Edits to a nanobody against a Sphingomonas RNase H domain protein

An arginine stands out at this site, a long, positively charged side chain on a helix amid leucines, alanines and a few aromatic rings. It belongs to the target, an RNase H type-1 domain-containing protein from Sphingomonas. The binder was a nanobody, and each variant was made by editing the best design so far. Every structure and every shift in binding described here came from computation, not from measurement.

Target sequence: MKVFFDGGCRPAGMEWAVVIAGRAQFGDDLGPGTSMAAEWLALLAAIRLADAQGIDDPLFLGDAAAVIQQATGKVRCPSACRPYFEALPRPGSSLRIRYLRRTQNLAGIALDARRL

Starting nanobody: AVQLQASGGGFVQPGGSLRLSCAASGFTFLIMNMGWFRQAPGKEREFVSYIDGLLGLTYYADSVKGRFTISRDNSKNTVYLQMNSLRAEDTATYYCAKGNPYSRLTSPSEVDYWGQGTQVTVSS

Predicted structure:
């Protein structure tokens, strides 16, 4: 099942959206931060939501290429994001995390729609 | 170093209200599950409530559902427990607890760090 995630940082603070089976869920009131930190939080929230909903073999989809490369081990995680990386599920589980264009990211569309 | 400073306990009559606070430092507060446990004299420490760090979802022991509300303020690294409609059986020492991102915080074995207790006494 596809699990879309997107994070953003606006003056009021960090936020995320996760879309599963056409339903959006949101996190806000997360305090100040960066866009990269917000994308990490969105990925972690997506993983936790998929587990809580009992989704078998989830495919996580996002447009944060740098975070995806860090989470999948293709690029070294910066020290500032180390706590988020260490919060990923244990290495014995296979996480499928793939990039898609922002225009195809249902979570990004949902997050933008909340602001309008 | 991890620090959890709980406050807000006191004496209250049955039906009254109290609000507990737990100021946290020394860890990445935003991604950690936080909770409250309590211990009455001669009893084991028991789960009261926890709030998920990533999702902000709240969980309650059956004995406190509808009366207690857990919340968090990520800008202040603080967790709150609003306790309404207090009863004599709510008398206990209340402990703030920190878990890990994947801990459900429903038993003492899942607690990473304990705060100091704050006493809540409900008596006529």
């Amino acid at each position: 099942m596809k699990v879309f995630f997107d994070g953003g940082c606006r003056p009021a603070g960090m936020e995320w959206a996760v879309v599963i089976a056409g339903r959006a869920q949101f996190g806000d009131d997360l305090g100040p931060g960066t866009s990269m930190a917000a994308e990490w939080l969105a990925l972690l929230a997506a993983i936790r939501l998929a587990d809580a909903q009992g989704i078998d073999d989830p495919l996580f989809l996002g447009d944060a290429a740098a975070v995806i490369q860090q989470a999948t081990g293709k690029v070294r995680c910066p020290s500032a994001c180390r706590p988020y990386f260490e919060a990923l599920p244990r290495p014995g589980s296979s996480l499928r995390i793939r990039y898609l264009r922002r225009t195809q990211n249902l979570a990004g569309i949902a997050l933008d729609a909340r602001r309008l | 170093a991890v620090q959890l400073q709980a406050s807000g306990g006191g004496f209250v009559q049955p039906g009254g209200s109290l609000r507990l606070s737990c100021a946290a430092s020394g860890f990445t507060f935003l991604i950690m599950n936080m909770g409250w446990f309590r211990q009455a004299p001669g009893k084991e420490r028991e789960f009261v409530s926890y709030i998920d760090g990533l999702l902000g979802l709240t969980y309650y022991a059956d004995s406190v559902k509808g009366r207690f509300t857990i919340s968090r303020d990520n800008s202040k690294n603080t967790v709150y427990l609003q306790m309404n409609s207090l009863r004599a059986e709510d008398t206990a020492t209340y402990y703030c607890a920190k878990g890990n991102p994947y801990s459900r915080l429903t038993s003492p074995s899942e607690v990473d760090y304990w705060g100091q207790g704050t006493q809540v006494t409900v008596s006529s």

Residues are numbered sequentially along each chain, not by an antibody scheme. In the starting model, the nanobody's CDR2 loop met the helix that carries the arginine, Arg48. Binder Asp52 formed a salt bridge with it, binder Leu54 lay against target Leu44, and binder Leu55 nestled among target Trp16, Ala45, Arg48 and Leu49. In CDR1, binder Leu30 touched the target's own Leu30 and Leu41, while binder Ile31 met target Pro83 and Tyr84. Pro101 of CDR3 rested on target Ala87, and framework Asn74 hydrogen-bonded to the backbone of target Asp29.

The first variant changed binder Leu54 to Tyr, and predicted affinity was far lower. The leucine had rested against target Leu44, but with tyrosine the nanobody could not be placed reliably, so there were no new contacts to read. A long ring with a polar tip may be too bulky for this spot. Leucine stayed.

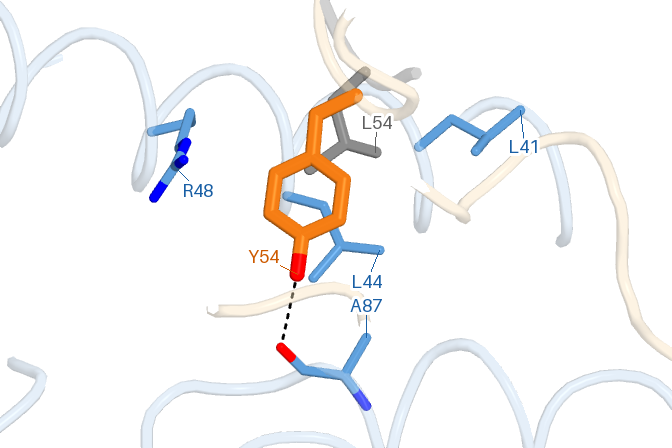
Binder Leu54 to Tyr, with the old side chain in gray, the new one in orange, and target Leu41, Leu44, Arg48 and Ala87 in blue. These views use one predicted model apiece and draw its polar contacts as dashes; some don't hold up in repeat predictions, and the text doesn't count them.

Changing binder Phe29 to Ser, Leu30 to Lys and Leu55 to Gly together was predicted to be very harmful. Phe29 had made no lasting contact, but the two leucines had covered separate hydrophobic patches, one at target Leu30 and Leu41 and the other around target Trp16. Lysine brings a charge to the first, and glycine leaves no side chain for the second. Either could be costly, though the model gave no trustworthy arrangement and the edits cannot be separated. None was kept.

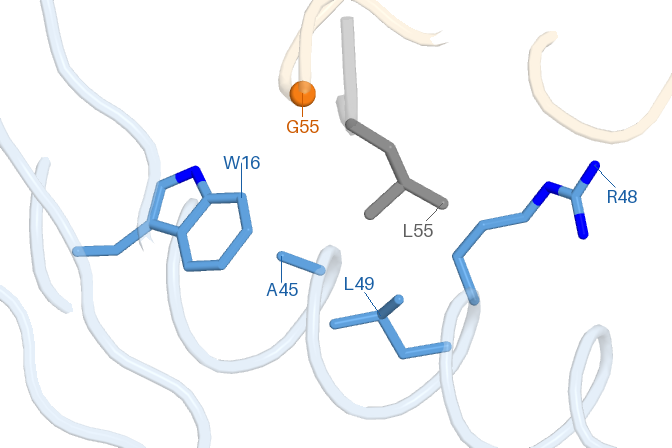
Binder Leu55 to Gly, with the variant laid onto the earlier design's pose, beside target Trp16, Ala45, Arg48 and Leu49.

With binder Asp52 changed to Glu, predicted affinity was far higher. This CDR2 residue formed a salt bridge with target Arg48 both before and after. Glutamate carries the same charge on a side chain one carbon longer, so it probably reached the arginine with better geometry or less strain on the loop. This variant became the best design so far.

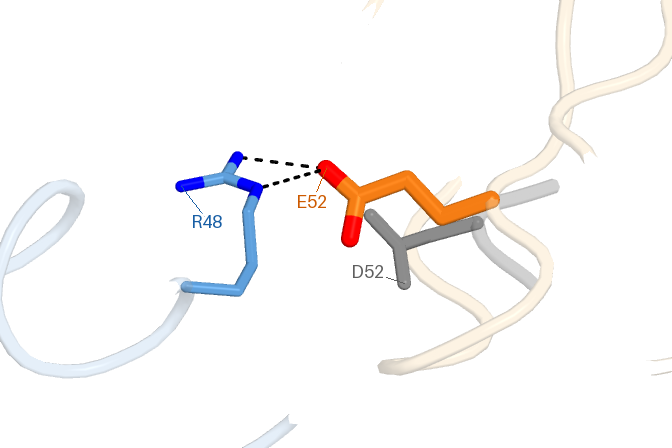
Binder Asp52 to Glu, shown with target Arg48.

The next variant combined binder Leu54 to Val, Pro101 to Val and Tyr102 to Asp, and was expected to hurt binding. Val54 touched target Ala45 and Arg48 as well as Leu44, and Val101 stayed on target Ala87. In the best design so far, Tyr102 of CDR3 had lain against target Arg48 and Pro89 and hydrogen-bonded to the backbone of target Leu44. Asp102 traded these contacts for a salt bridge with Arg48, while binder Glu52 lost its own. The new acid may simply have displaced the old one, though either valine could share the blame. The edits were dropped.

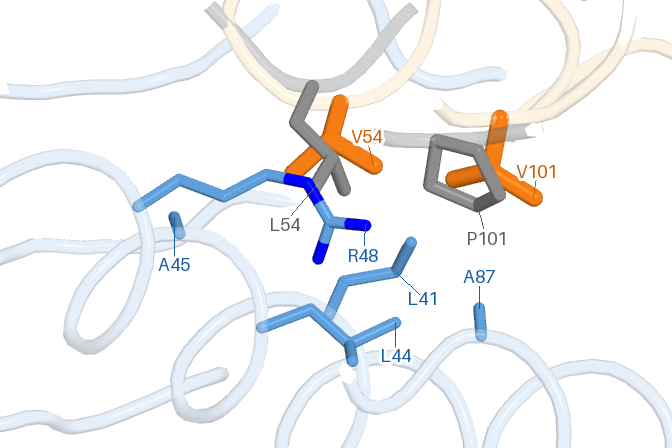
Binder Leu54 to Val and Pro101 to Val, with target Leu41, Leu44, Ala45, Arg48 and Ala87.

Binder Glu52 to Lys, Pro101 to Tyr and Tyr102 to Trp together gave a much lower predicted affinity. The new rings found plenty to touch: Tyr101 reached target Leu44, Arg48 and Ala87, Trp102 met target Ile47 and Pro89, and both hydrogen-bonded to the target backbone. Lys52, however, put a positive charge beside target Arg48 where the salt bridge had been, and binder Leu55 slipped off target Ala45. Repulsion plausibly outweighed the added packing, although this variant did not isolate it. The best design so far was unchanged.

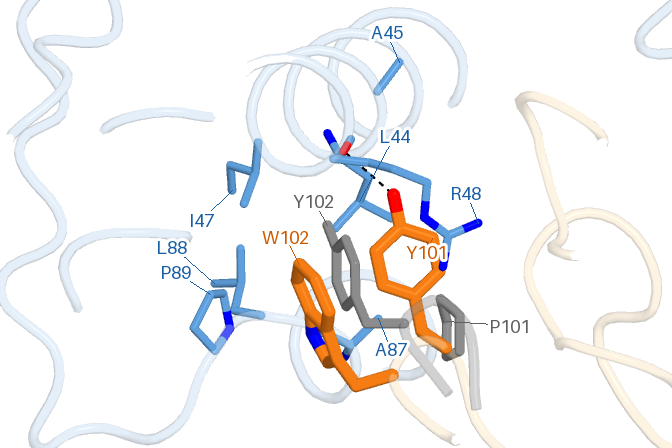
Binder Tyr102 to Trp and Pro101 to Tyr, with target Leu44, Ala45, Ile47, Arg48, Ala87, Leu88 and Pro89.

On its own, binder Leu55 to Phe was expected to hurt a great deal. Phenylalanine touched the same target residues as leucine, namely Trp16, Ala45, Arg48 and Leu49, so the contacts do not explain the loss. Perhaps this pocket fits a branched side chain better than a larger, flat ring. Leu55 was retained.

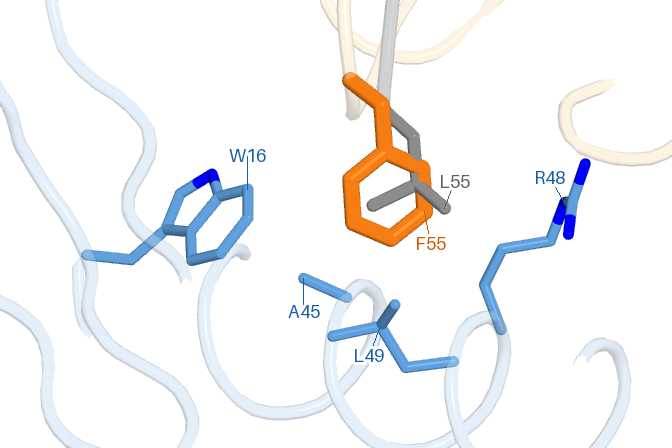
Binder Leu55 to Phe among target Trp16, Ala45, Arg48 and Leu49.

One position earlier, binder Leu54 to Phe was predicted to be very harmful. The ring kept the contact with target Leu44 and added one with Arg48, but neighbouring binder Leu55 lost touch with target Ala45. Extra bulk may have shifted the way CDR2 sat on the helix. Since phenylalanine lacks a hydroxyl, the result also suggests that tyrosine's polar tip had not been its only problem here. The edit was set aside.

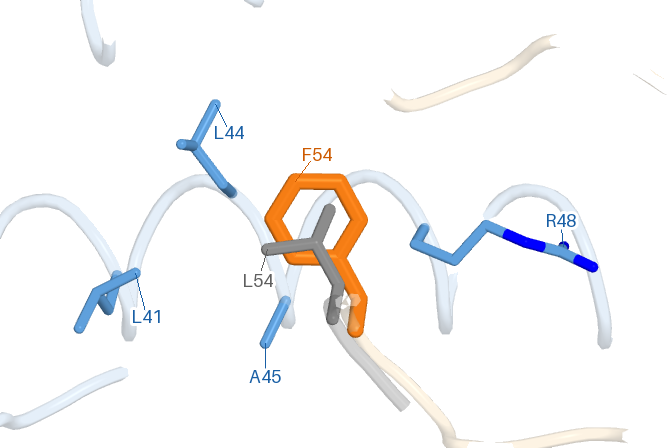
Binder Leu54 to Phe, with target Leu41, Leu44, Ala45 and Arg48.

When binder Leu54 was changed to Trp, predicted affinity fell steeply. Tryptophan still lay against target Leu44 and also reached Ala45, so no lost contact accounts for the drop. With tyrosine, phenylalanine and tryptophan all faring badly, the simplest inference is that this position accommodates aromatic rings poorly. Leucine again remained.

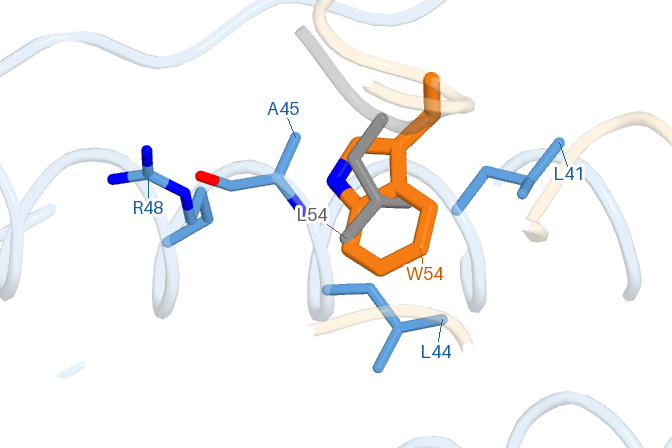
Binder Leu54 to Trp, with target Leu41, Leu44, Ala45 and Arg48.

In CDR3, binder Tyr102 to Ser was predicted to be about neutral. Serine gave up the hydrogen bond to the backbone of target Leu44 and the packing against target Arg48 and Pro89. Elsewhere, binder Ile31 gained target Pro83 and binder Leu30 lost target Leu41. A residue can evidently look well connected in a model while adding little overall. With no gain from the edit, tyrosine was kept.

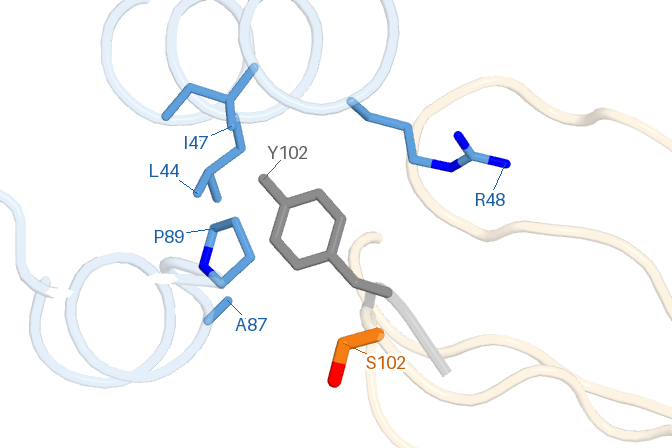
Binder Tyr102 to Ser, with target Leu44, Ile47, Arg48, Ala87 and Pro89.

Changing binder Glu52 to Gln lowered predicted affinity. Glutamine has nearly the shape of glutamate but no charge, and it held no stable contact with the target. Binder Leu54 picked up target Leu41 and Arg48, and binder Asn74 gained a hydrogen bond to the backbone of target Asp29, yet these apparently did not make up for the salt bridge. Taken with the aspartate comparison, this suggests that charge and reach both mattered. Glu52 stayed.

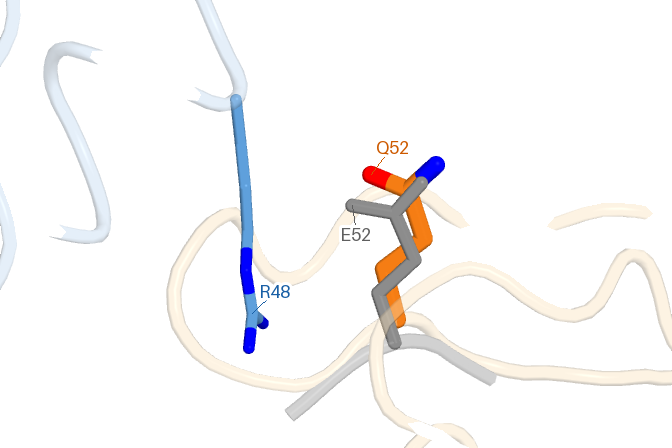
Binder Glu52 to Gln, shown with target Arg48.

Binder Met32 to Asp, Asn100 to Asp and Glu110 to Asp, made together, were expected to help binding. None of these positions, the first in CDR1 and the others in CDR3, was in regular contact with the target before or after. The only new contact was between binder Tyr102 and target Leu44. The edits may have adjusted the loops, or the added negative charge may have suited the surroundings of target Arg48, but the contacts leave the cause open and no single edit can be credited. All three were carried forward.

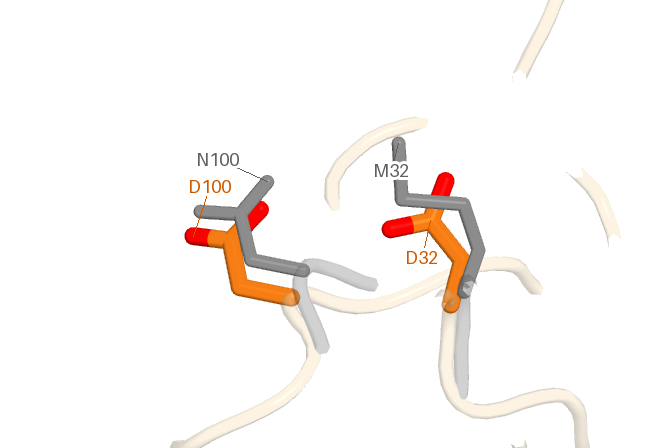
Binder Met32 to Asp and Asn100 to Asp, with no target residue near enough to be drawn.

After binder Leu30 was changed to Val, predicted affinity was higher. The smaller side chain still touched target Leu30 and Leu41. Meanwhile binder Asn74 came against target Leu30, and binder Pro101 settled onto target Ala87. A more compact hydrophobic residue in CDR1 may have let the nanobody sit more snugly while still covering the patch. This became the best design so far.

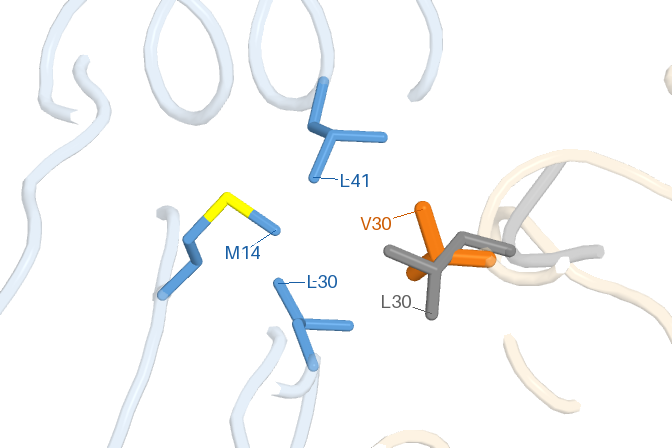
Binder Leu30 to Val, with target Met14, Leu30 and Leu41.

Nearby in CDR1, binder Thr28 to Asp was predicted to be harmful. Threonine had leaned on target Tyr84, and aspartate kept that contact while adding a hydrogen bond to it. The extra bond may not have repaid the cost of drawing a charged group partly out of water and against an aromatic ring. Threonine was retained.

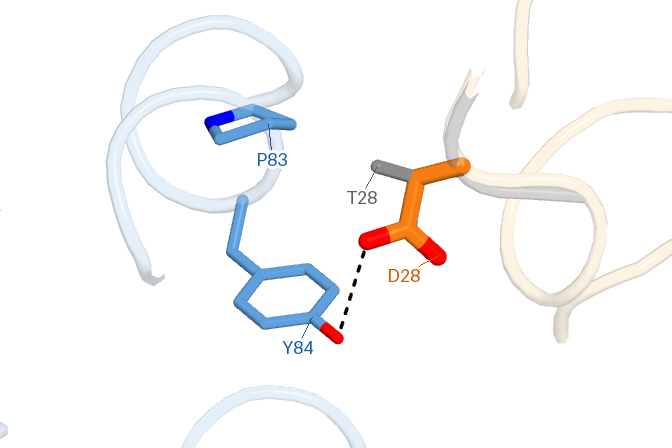
Binder Thr28 to Asp, beside target Pro83 and Tyr84.

Binder Val30 to Ser was expected to hurt. Serine only grazed target Leu30 and Leu41, where valine had been in firm contact, and binder Pro101 came away from target Ala87. Smaller was therefore not always better here: the position seems to need enough nonpolar surface to cover the target's two leucines. Valine stayed.

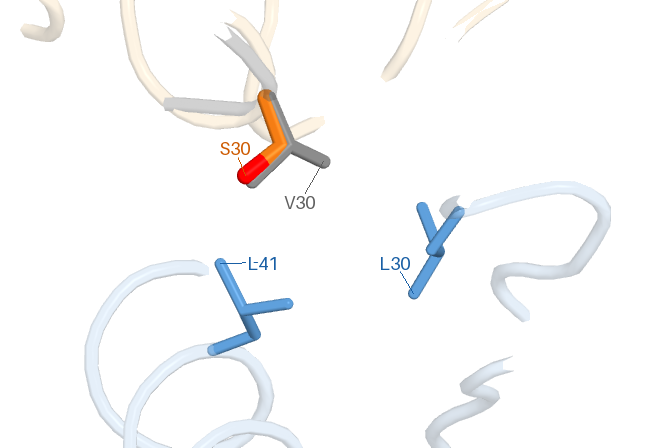
Binder Val30 to Ser, with target Leu30 and Leu41.

A variant carrying binder Ile31 to Phe, Glu52 to Asp and Tyr59 to Gln had far lower predicted affinity. Phe31 spread beyond target Tyr84 onto Leu41, Leu44 and Pro83, and binder Leu54 gained contacts too. Around target Arg48, however, Asp52 made only glancing contact, Gln59 lost the hydrogen bond that Tyr59 of CDR2 had made, and binder Leu55 drew away. In CDR3, Pro101 left target Ala87 and Tyr102 lost its hydrogen bond to the target backbone. A looser hold on the arginine is a likely cause, in line with the earlier comparison of the two acids, though the other edits may have contributed. None was adopted.

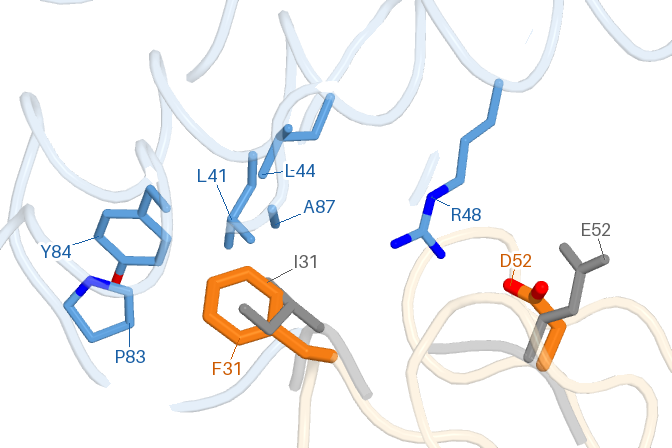
Binder Ile31 to Phe and Glu52 to Asp, with target Leu41, Leu44, Arg48, Pro83, Tyr84 and Ala87.

Together, binder Val30 to Ser, Glu52 to Leu and Leu55 to Tyr were predicted to be very harmful. No dependable model of the complex emerged, so any explanation rests on the old contacts. The edits thinned the cover over target Leu30 and Leu41, removed the charge paired with target Arg48, and brought a ring to the pocket by target Trp16. Each matched or resembled an edit that had been unfavorable alone, and all were discarded.

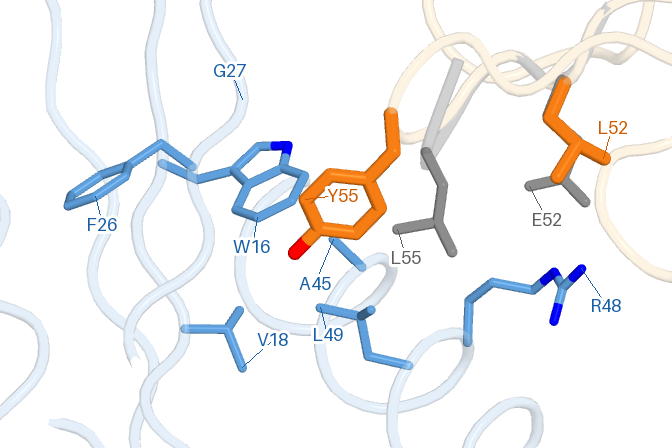
Binder Leu55 to Tyr and Glu52 to Leu, with the variant laid onto the earlier design's pose, beside target Trp16, Val18, Phe26, Gly27, Ala45, Arg48 and Leu49.

The best design overall carried binder Leu30 to Val, Met32 to Asp, Asp52 to Glu, Asn100 to Asp and Glu110 to Asp. Its predicted affinity was far higher than that of the starting nanobody, and its interface was modelled with confidence.

Final nanobody: AVQLQASGGGFVQPGGSLRLSCAASGFTFVIDNMGWFRQAPGKEREFVSYIEGLLGLTYYADSVKGRFTISRDNSKNTVYLQMNSLRAEDTATYYCAKGDPYSRLTSPSDVDYWGQGTQVTVSS

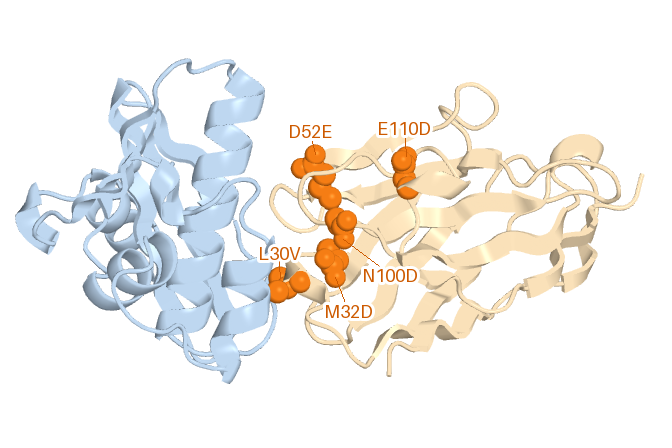
The whole final complex, with the target in pale blue, the binder in pale orange, and side chains that differ from the start as orange spheres.

The predictions favored a binder that met target Arg48 with a well-placed negative charge and covered the surrounding hydrophobic surface with modest aliphatic side chains. At binder position 52 that meant glutamate, ahead of shorter aspartate or neutral glutamine. Leucine was preferred at binder position 54, against target Leu44, and at 55, among target Trp16, Ala45, Arg48 and Leu49. At binder position 30, valine suited target Leu30 and Leu41 better than leucine or serine did, and at 28 threonine suited target Tyr84 better than aspartate. Binder Ile31, Tyr59 and Pro101 made contacts but were never edited alone, Tyr102 appeared replaceable by serine, and the aspartates at 32, 100 and 110 were favored only as a group.

The predictions weighed against aromatic rings at binder positions 54 and 55, a small polar residue at 30, and any loss or reversal of the charge at 52. Added contacts alone were a poor guide, since several variants gained them while predicted affinity fell.